Engineer: The binder covers a surface made mostly of strands, with adjoining loops, on an LppA family lipoprotein from Saccharopolyspora.

The target, possibly a single domain, is: MDEQETELVRRPSIEEVHLRYSDMDARLKQQLSANFPWMHWERVQDVNRAACADFDAFKNVAESWTLGIWGTEGNMPDADWARAQQIFADVTGEFGFTPPRTIVDRSGNHRVTTADQYGATYNFGSGKRTSFSGETGCHLPQTEQDKQAPPPQ

The starting binder, a helical 80-residue minibinder, is: MTIEELEKAIYKKVDKLQKEGKNIQVLFKAISQAFQILYERYDPDDDISLEKQVDIVLNVLLTTSDKYSEEEYKEMVNLL

The predicted pose of the binder on its target:
């Protein structure tokens, strides 16, 4: 088992990160809505599961999920974007994501991206509407992870 | 435009691409990004049909996302 495959075994399970990212989503909605009361978040796209073939030894069991899209009608005004982005950065930073990087920065249209140590990515953007969305990195199901881990002491 | 119309348009194109042999794992990730981009930017008063916008966004994502640096990707998303 090479170093990359050892890393996969040591990662949290797909179920564990899904719970953690779901908590982050809830905090994002809460903090953004508290600061921008015009926001009314809706689930635009559901969570979807897929196989992940990035690690040969686990290509039949490892998973990567799209975490869905939370969206709201309305544009984030240019004057407010820096504060909105800072809220996004603060919340995702608490969950181990890097400081966001700007992808789009023009009048009426903004987008930033961030990633965590497991290769998950989150994108936060605003155009005619505003949304955030995430994808997980590659993780084992809990049952498969339990087979690989040493017994607890 | 409704969320259901957007979803239908994206999956219609995805089904076609999958039948043409495109890898489902690549399509899976591109769908999520395309959905978010189109959700944020689609204007029903636009002259460009939803189906054409889906084609443009998916073609960009599928030809570029694994091949380009972060800076190149940012430039391309700015053009959308």
């Amino acid at each position: 088992m090479d170093e990359q495959e050892t890393e996969l075994v040591r990662r949290p399970s797909i179920e564990e990160v899904h719970l953690r990212y779901s908590d982050m989503d809830a905090r994002l909605k809460q903090q953004l809505s508290a600061n921008f009361p015009w926001m009314h978040w809706e689930r635009v796209q559901d969570v979807n599961r897929a196989a992940c073939a990035d690690f040969d030894a686990f290509k039949n069991v490892a998973e990567s999920w799209t975490l869905g899209i939370w969206g709201t009608e309305g544009n984030m005004p240019d004057a407010d974007w820096a504060r909105a982005q800072q809220i996004f950065a603060d919340v995702t930073g608490e969950f181990g994501f890097t400081p966001p990087r700007t992808i789009v920065d023009r009048s009426g249209n903004h987008r930033v991206t961030t990633a965590d140590q497991y290769g998950a990515t989150y994108n936060f953007g605003s155009g005619k509407r505003t949304s955030f969305s995430g994808e997980t990195g590659c993780h084992l199901p809990q049952t498969e992870q339990d087979k690989q881990a040493p017994p607890p002491q | 435009m409704t969320i259901e119309e957007l979803e239908k348009a994206i999956y219609k194109k995805v089904d076609k691409l999958q039948k043409e042999g495109k890898n489902i794992q690549v399509l899976f990730k591109a769908i999520s990004q395309a959905f978010q981009i189109l959700y944020e930017r689609y204007d029903p008063d636009d002259d460009i049909s939803l189906e054409k916008q889906v084609d443009i966004v998916l073609n960009v994502l599928l030809t570029t996302s694994d091949k380009y640096s972060e800076e190149e990707y940012k430039e391309m998303v700015n053009l959308l």

Analyst: All structures and binding changes here are computed, not measured. Each trial makes replacements in the reference, the best binder so far, and only predicted improvements carry forward.

Engineer: Are F35I and E40R together predicted to strengthen or weaken binding?

Analyst: To weaken it greatly. On binder helix 2, position 35 loses the target's Val44 and Ile69, while position 40 trades a salt bridge with target Arg111 for a like-charge encounter. The binder shifts, and either replacement could be responsible.

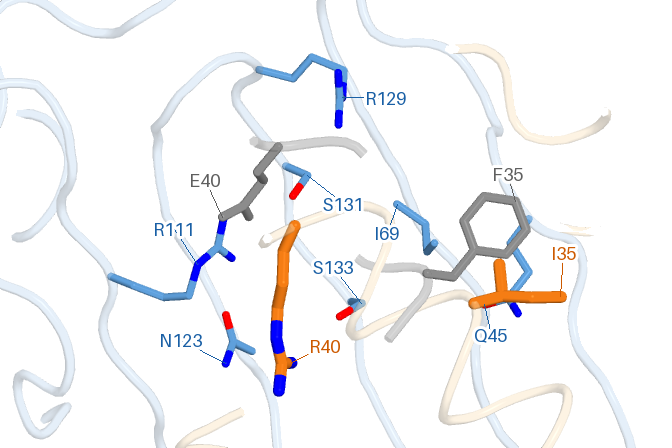
F35I and E40R near target Gln45, Ile69 and Arg111, with old side chains gray, new ones orange and target residues blue. These views use one predicted model apiece and draw its polar contacts as dashes; the description keeps to bonds found in a majority of the models.

Engineer: Does the I3V, N78V variant bind less well than the reference?

Analyst: No, just as well in the prediction. The shorter Val3 on helix 1 keeps target Val44 but loses Glu42, and Val78 on helix 4 leaves target Val104 and Arg106. Those lost contacts seem dispensable.

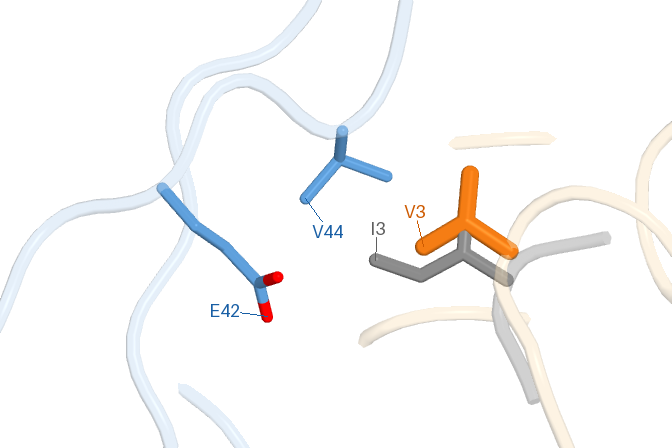
I3V beside target Glu42 and Val44.

Engineer: With Q53F and K67E, is predicted binding tighter or looser?

Analyst: Much tighter, making this the reference. Neither position, in helix 3 and a loop respectively, steadily touches the target before or after. The binder repositions, bringing helix 1's Glu7, Tyr11 and Gln18 against target Gln45, Asn48 and Ala50, while its Phe35 leaves Val44 and Ile69. The effect looks indirect, and neither replacement can be credited alone.

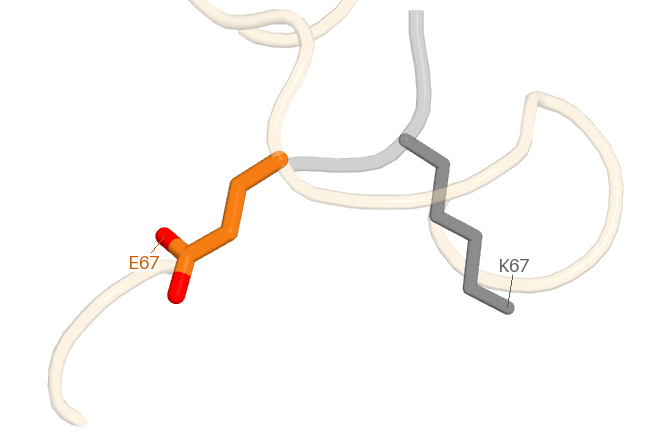
K67E, with the old binder overlaid on the new pose and no target residue close enough to draw.

Engineer: Should Q36Y strengthen or weaken binding?

Analyst: It is predicted to weaken it sharply. Gln36, on binder helix 2, hydrogen-bonds to target Arg111, Ser131 and Ser133 and to the backbone of Asn123 and Ser131. Tyrosine packs there but makes none of those bonds, probably because its rigid ring cannot place a polar group suitably.

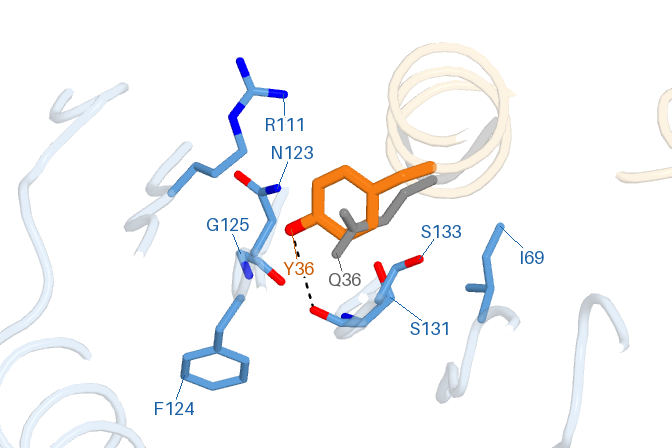
Q36Y among target Arg111, Asn123, Ser131 and Ser133.

Engineer: Do L50I and N78K leave it binding less well?

Analyst: No, predicted binding holds. In this pose, neither binder position has a steady target contact with either side chain.

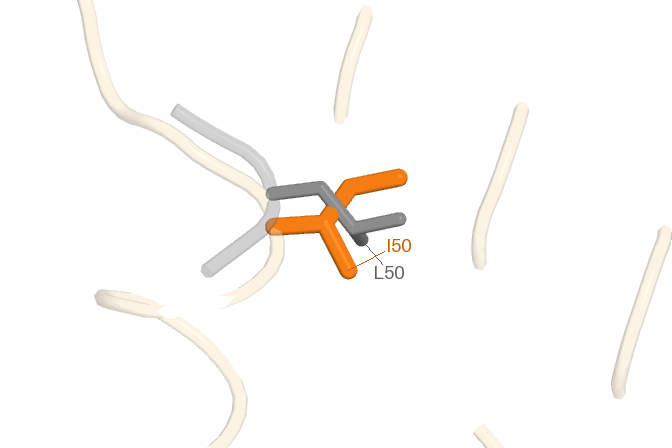
L50I, with no target residue near enough to show.

Engineer: Is the K29R, Q33E variant expected to bind more tightly or more loosely?

Analyst: More loosely, by prediction. On helix 2, Arg29 keeps lysine's contacts with target Gly119 and Glu135. Glu33 gains a salt bridge to target Arg111 but loses glutamine's contacts with Asn123 and Glu135, and binder Gln36 loses its Ser133 bond. An acid near Glu135 may be unfavorable, though this pair cannot establish that.

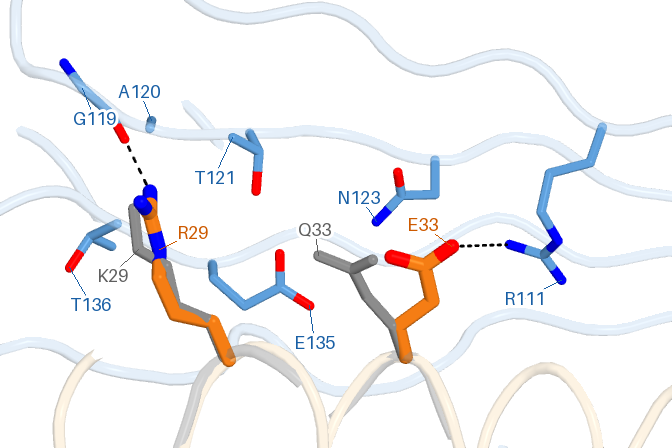
K29R and Q33E near target Arg111, Gly119, Asn123 and Glu135.

Engineer: Is Q36R predicted to help or hurt binding?

Analyst: Neither; it stays about the same. Arginine retains the packing and a hydrogen bond to target Ser131, although it approaches the like-charged Arg111 and binder Glu40 loses its salt bridge. Flexibility and a polar tip may let it substitute where tyrosine cannot.

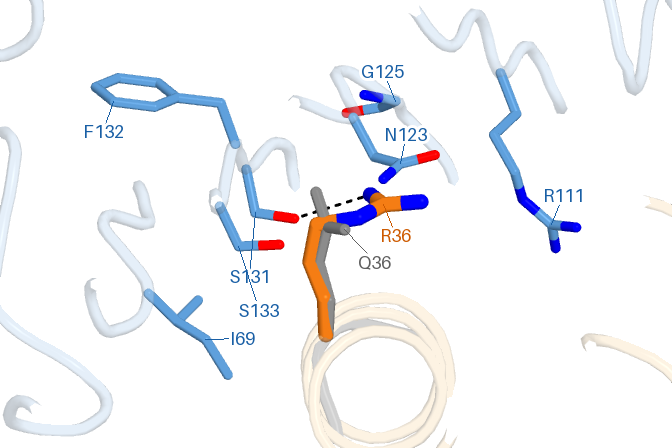
Q36R among target Ile69, Arg111 and Ser131.

Engineer: Does Q36F bind less well than the reference?

Analyst: Yes, the prediction is weaker. Phenylalanine lies against target Asn123, Phe124 and Phe132, but its side chain cannot hydrogen-bond. Both aromatic residues thus fall short, suggesting that packing cannot replace polar bonding here.

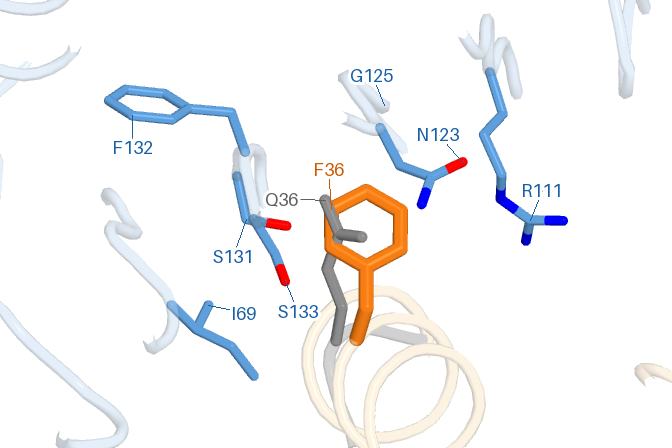
Q36F beside target Asn123, Ser131 and Phe132.

Engineer: Does N23P make modelled binding tighter or looser?

Analyst: Far looser. Asn23, in the loop joining binder helices 1 and 2, only grazes target Ala53, and proline makes no steady contact. The binder shifts, losing helix 1's contacts with target Gln45, Asn48 and Ala50. Proline's restricted backbone may distort the turn.

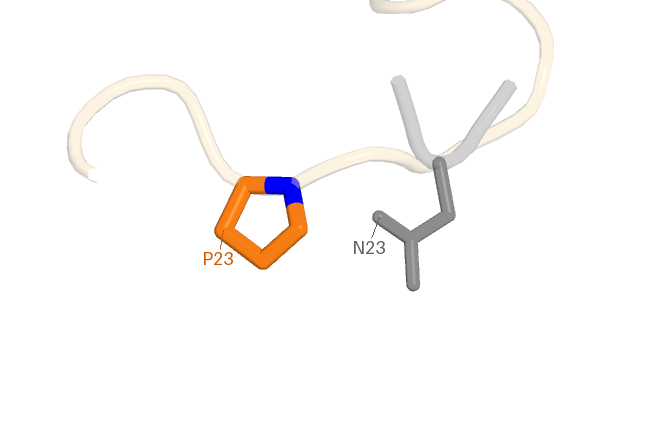
N23P, with the old binder overlaid on the new pose and no target residue close enough to draw.

Engineer: Would D43P strengthen or weaken binding?

Analyst: Neither, according to the prediction. Asp43, in the loop after binder helix 2, forms salt bridges with target Lys128 and Arg129; proline merely brushes Arg129. Such bridges may contribute little when water competes for the charges.

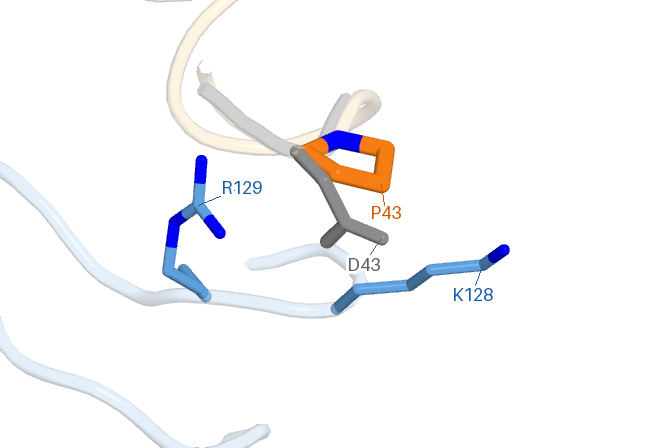
D43P near target Lys128 and Arg129.

Engineer: Is F28M expected to bind less well?

Analyst: No, about equally in the model. On helix 2, methionine keeps target Ala50 and Thr66 but gives up Asn48, Arg49 and Trp65. New hydrogen bonds from binder Tyr11 to target Gln45 and binder Gln25 to target Asp54 may compensate.

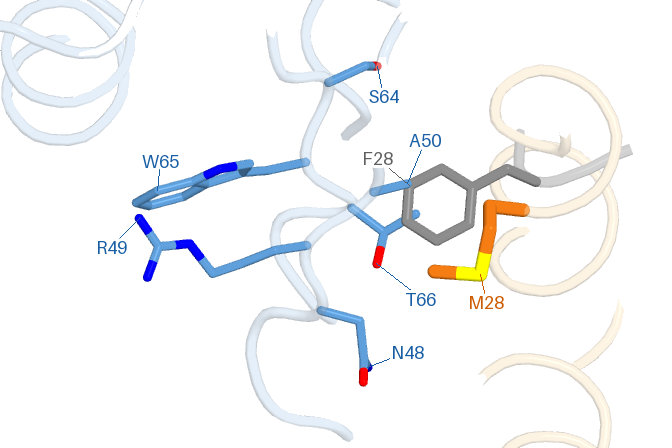
F28M against target Ala50, Trp65 and Thr66.

Engineer: Is predicted binding tighter or looser with Y42G?

Analyst: Neither. The binder loop loses its backbone hydrogen bond to target Arg129 and its Asp43 salt bridges, and binder Tyr39 loses its bond to target Glu42. Again, this loop's contacts appear expendable.

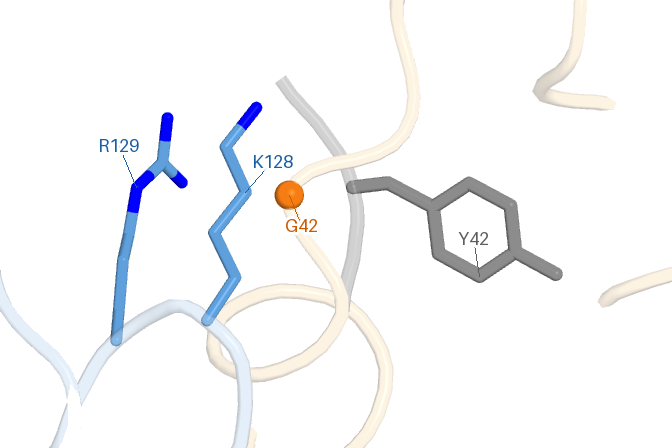
Y42G near target Lys128 and Arg129.

Engineer: Do Y11L and E40M strengthen or weaken the interaction?

Analyst: Predicted binding stays about level. Binder Leu11 touches target Asn48 as tyrosine does. Met40 loses the Arg111 salt bridge but packs along target Gly125, Ser126, Arg129 and Ser131, keeping the backbone bonds to Lys128 and Arg129. A negative charge seems optional here.

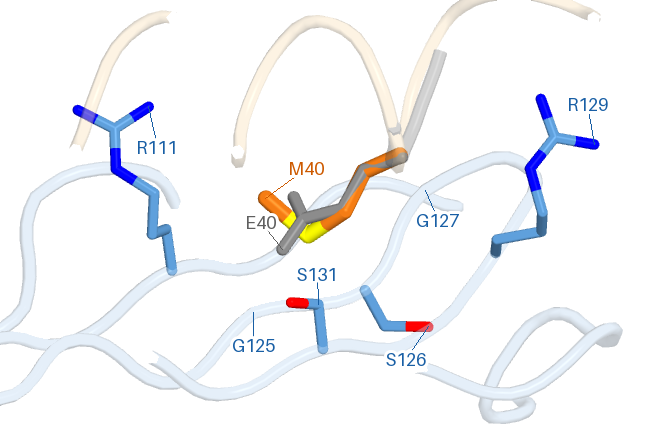
E40M beside target Arg111, Gly125 and Arg129.

Engineer: Does K29R with T64V bind less well?

Analyst: No, it is predicted to match the reference. Binder Arg29 adds hydrogen bonds to target Thr121 and the Thr136 backbone, while Val64 on helix 3 eases off target Ile103. This points toward Q33E as the earlier liability, without isolating it.

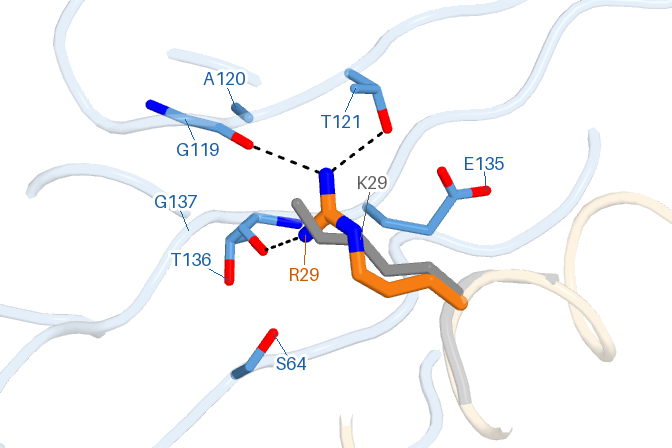
K29R near target Gly119, Thr121, Glu135 and Thr136.

Engineer: Should S32R bind more tightly or more loosely?

Analyst: Neither, in the prediction. On helix 2, serine touches target Thr66 and hydrogen-bonds to Glu135. Arginine forms a salt bridge with Glu135 and bonds to Thr121, Asn123 and Ser133, while binder Gln33 loses its Glu135 bond. Immobilizing a long, charged chain may offset the gains.

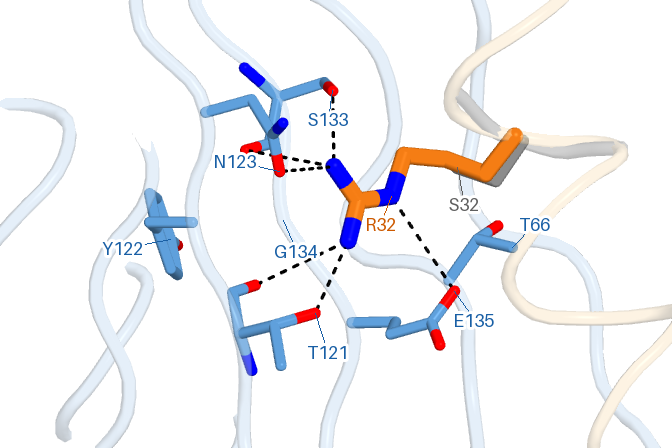
S32R among target Thr121, Asn123, Ser133 and Glu135.

Engineer: Is F35L predicted to strengthen or weaken binding?

Analyst: It makes little difference. Binder Phe35 only skims target Gln45 and Ile69 in this pose, and leucine rests against Gln45, so the ring seems unnecessary.

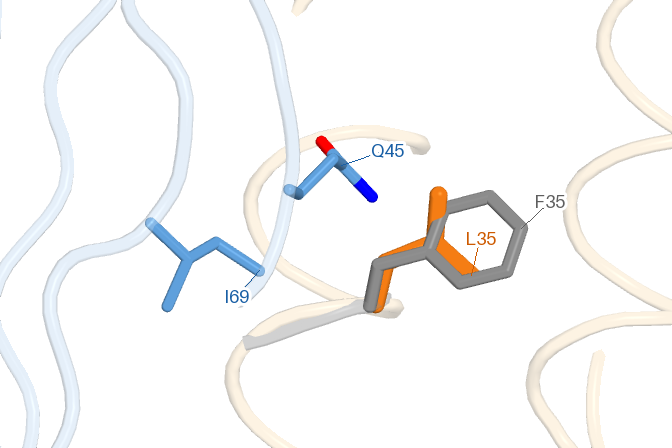
F35L beside target Gln45 and Ile69.

Engineer: Does the S32K, Y39W variant bind less well?

Analyst: Yes, predicted binding is much weaker. Binder Lys32 turns from target Glu135 toward Gln45 and Ile69. Trp39, late in helix 2, keeps packing on target Val44, Gly71 and Arg129 but lacks tyrosine's hydrogen bonds to Glu42 and the Thr72 backbone. Either replacement could matter, and losing the Glu42 bond is tolerated in Y42G.

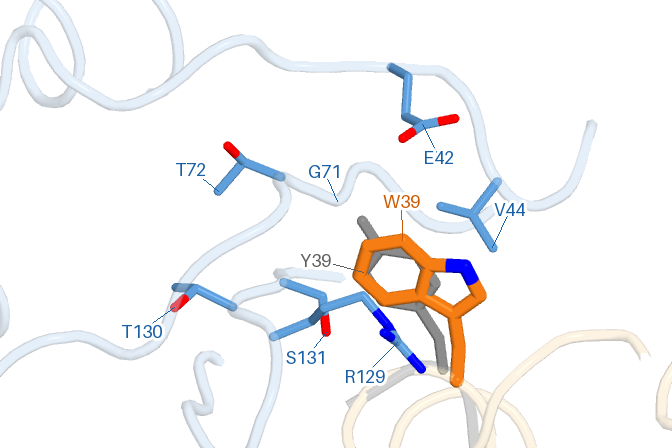
Y39W among target Glu42, Val44, Thr72 and Arg129.

Engineer: With E40R alone, is modelled binding tighter or looser?

Analyst: Far looser, and the binder's placement is too uncertain to read new contacts. Glu40 sits by target Arg111, Lys128 and Arg129. Since neutral methionine is tolerated alongside Y11L, added positive charge or bulk is a likelier cause than the missing salt bridge.

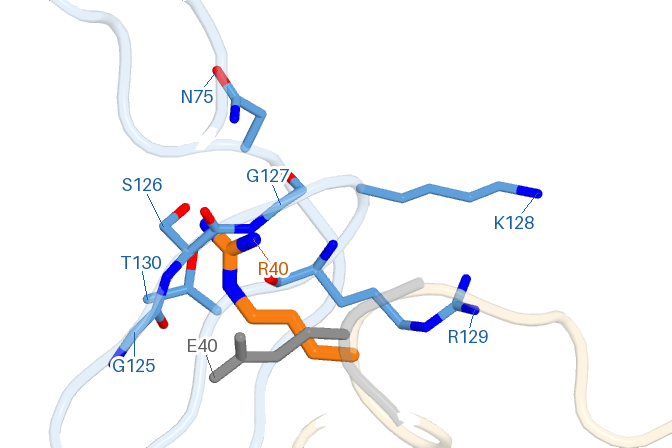
E40R near target Lys128 and Arg129, with the variant overlaid on the earlier pose.

Engineer: Is Q18T predicted to strengthen or weaken binding?

Analyst: To strengthen it, so it becomes the reference. On helix 1, glutamine touches target Ala50 and Ala51 and bonds to the Ala51 backbone. Threonine keeps only the Ala51 packing, while binder Tyr11 gains target Thr66. The shorter chain may let the helix settle better, but the contacts don't fully explain the gain.

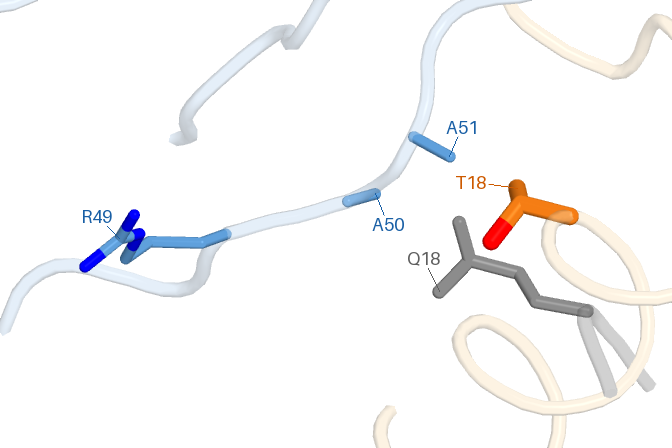
Q18T beside target Ala50 and Ala51.

Engineer: Which design is best overall?

Analyst: The one carrying Q18T, Q53F and K67E, with a confidently modelled interface and much better predicted binding than the start.

Its sequence is: MTIEELEKAIYKKVDKLTKEGKNIQVLFKAISQAFQILYERYDPDDDISLEKFVDIVLNVLLTTSDEYSEEEYKEMVNLL

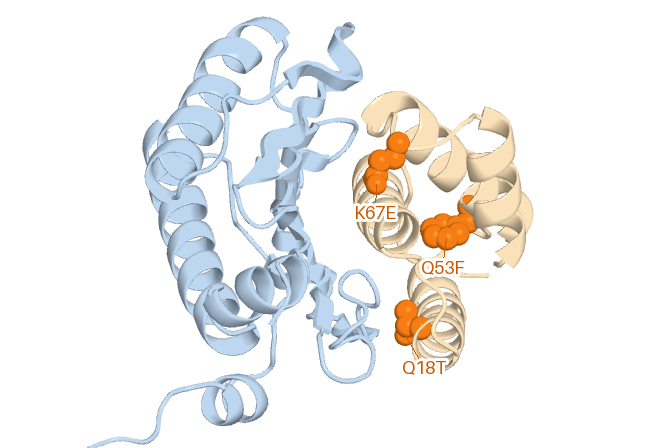
The final complex, with the target pale blue, the binder pale orange and side chains differing from the start as orange spheres.

Engineer: What does this target want from a binder?

Analyst: The predictions favor helix 2 lying across the strands, supported by helix 1 against target Gln45, Asn48 and Ala51. On the binder, position 36 needs a flexible hydrogen-bonding chain, glutamine or arginine, and position 40 accepts glutamate or methionine. Threonine beats glutamine at 18. Positions 28 and 35 tolerate smaller hydrophobic chains, and the loop at 42 and 43 is forgiving.

They also favor keeping Phe53 and Glu67 as a pair and, less certainly, Gln33 and Tyr39, whose replacements appear only in combinations. Avoid aromatic rings at 36, arginine at 40 and proline at 23, and don't assume that an extra salt bridge improves predicted binding.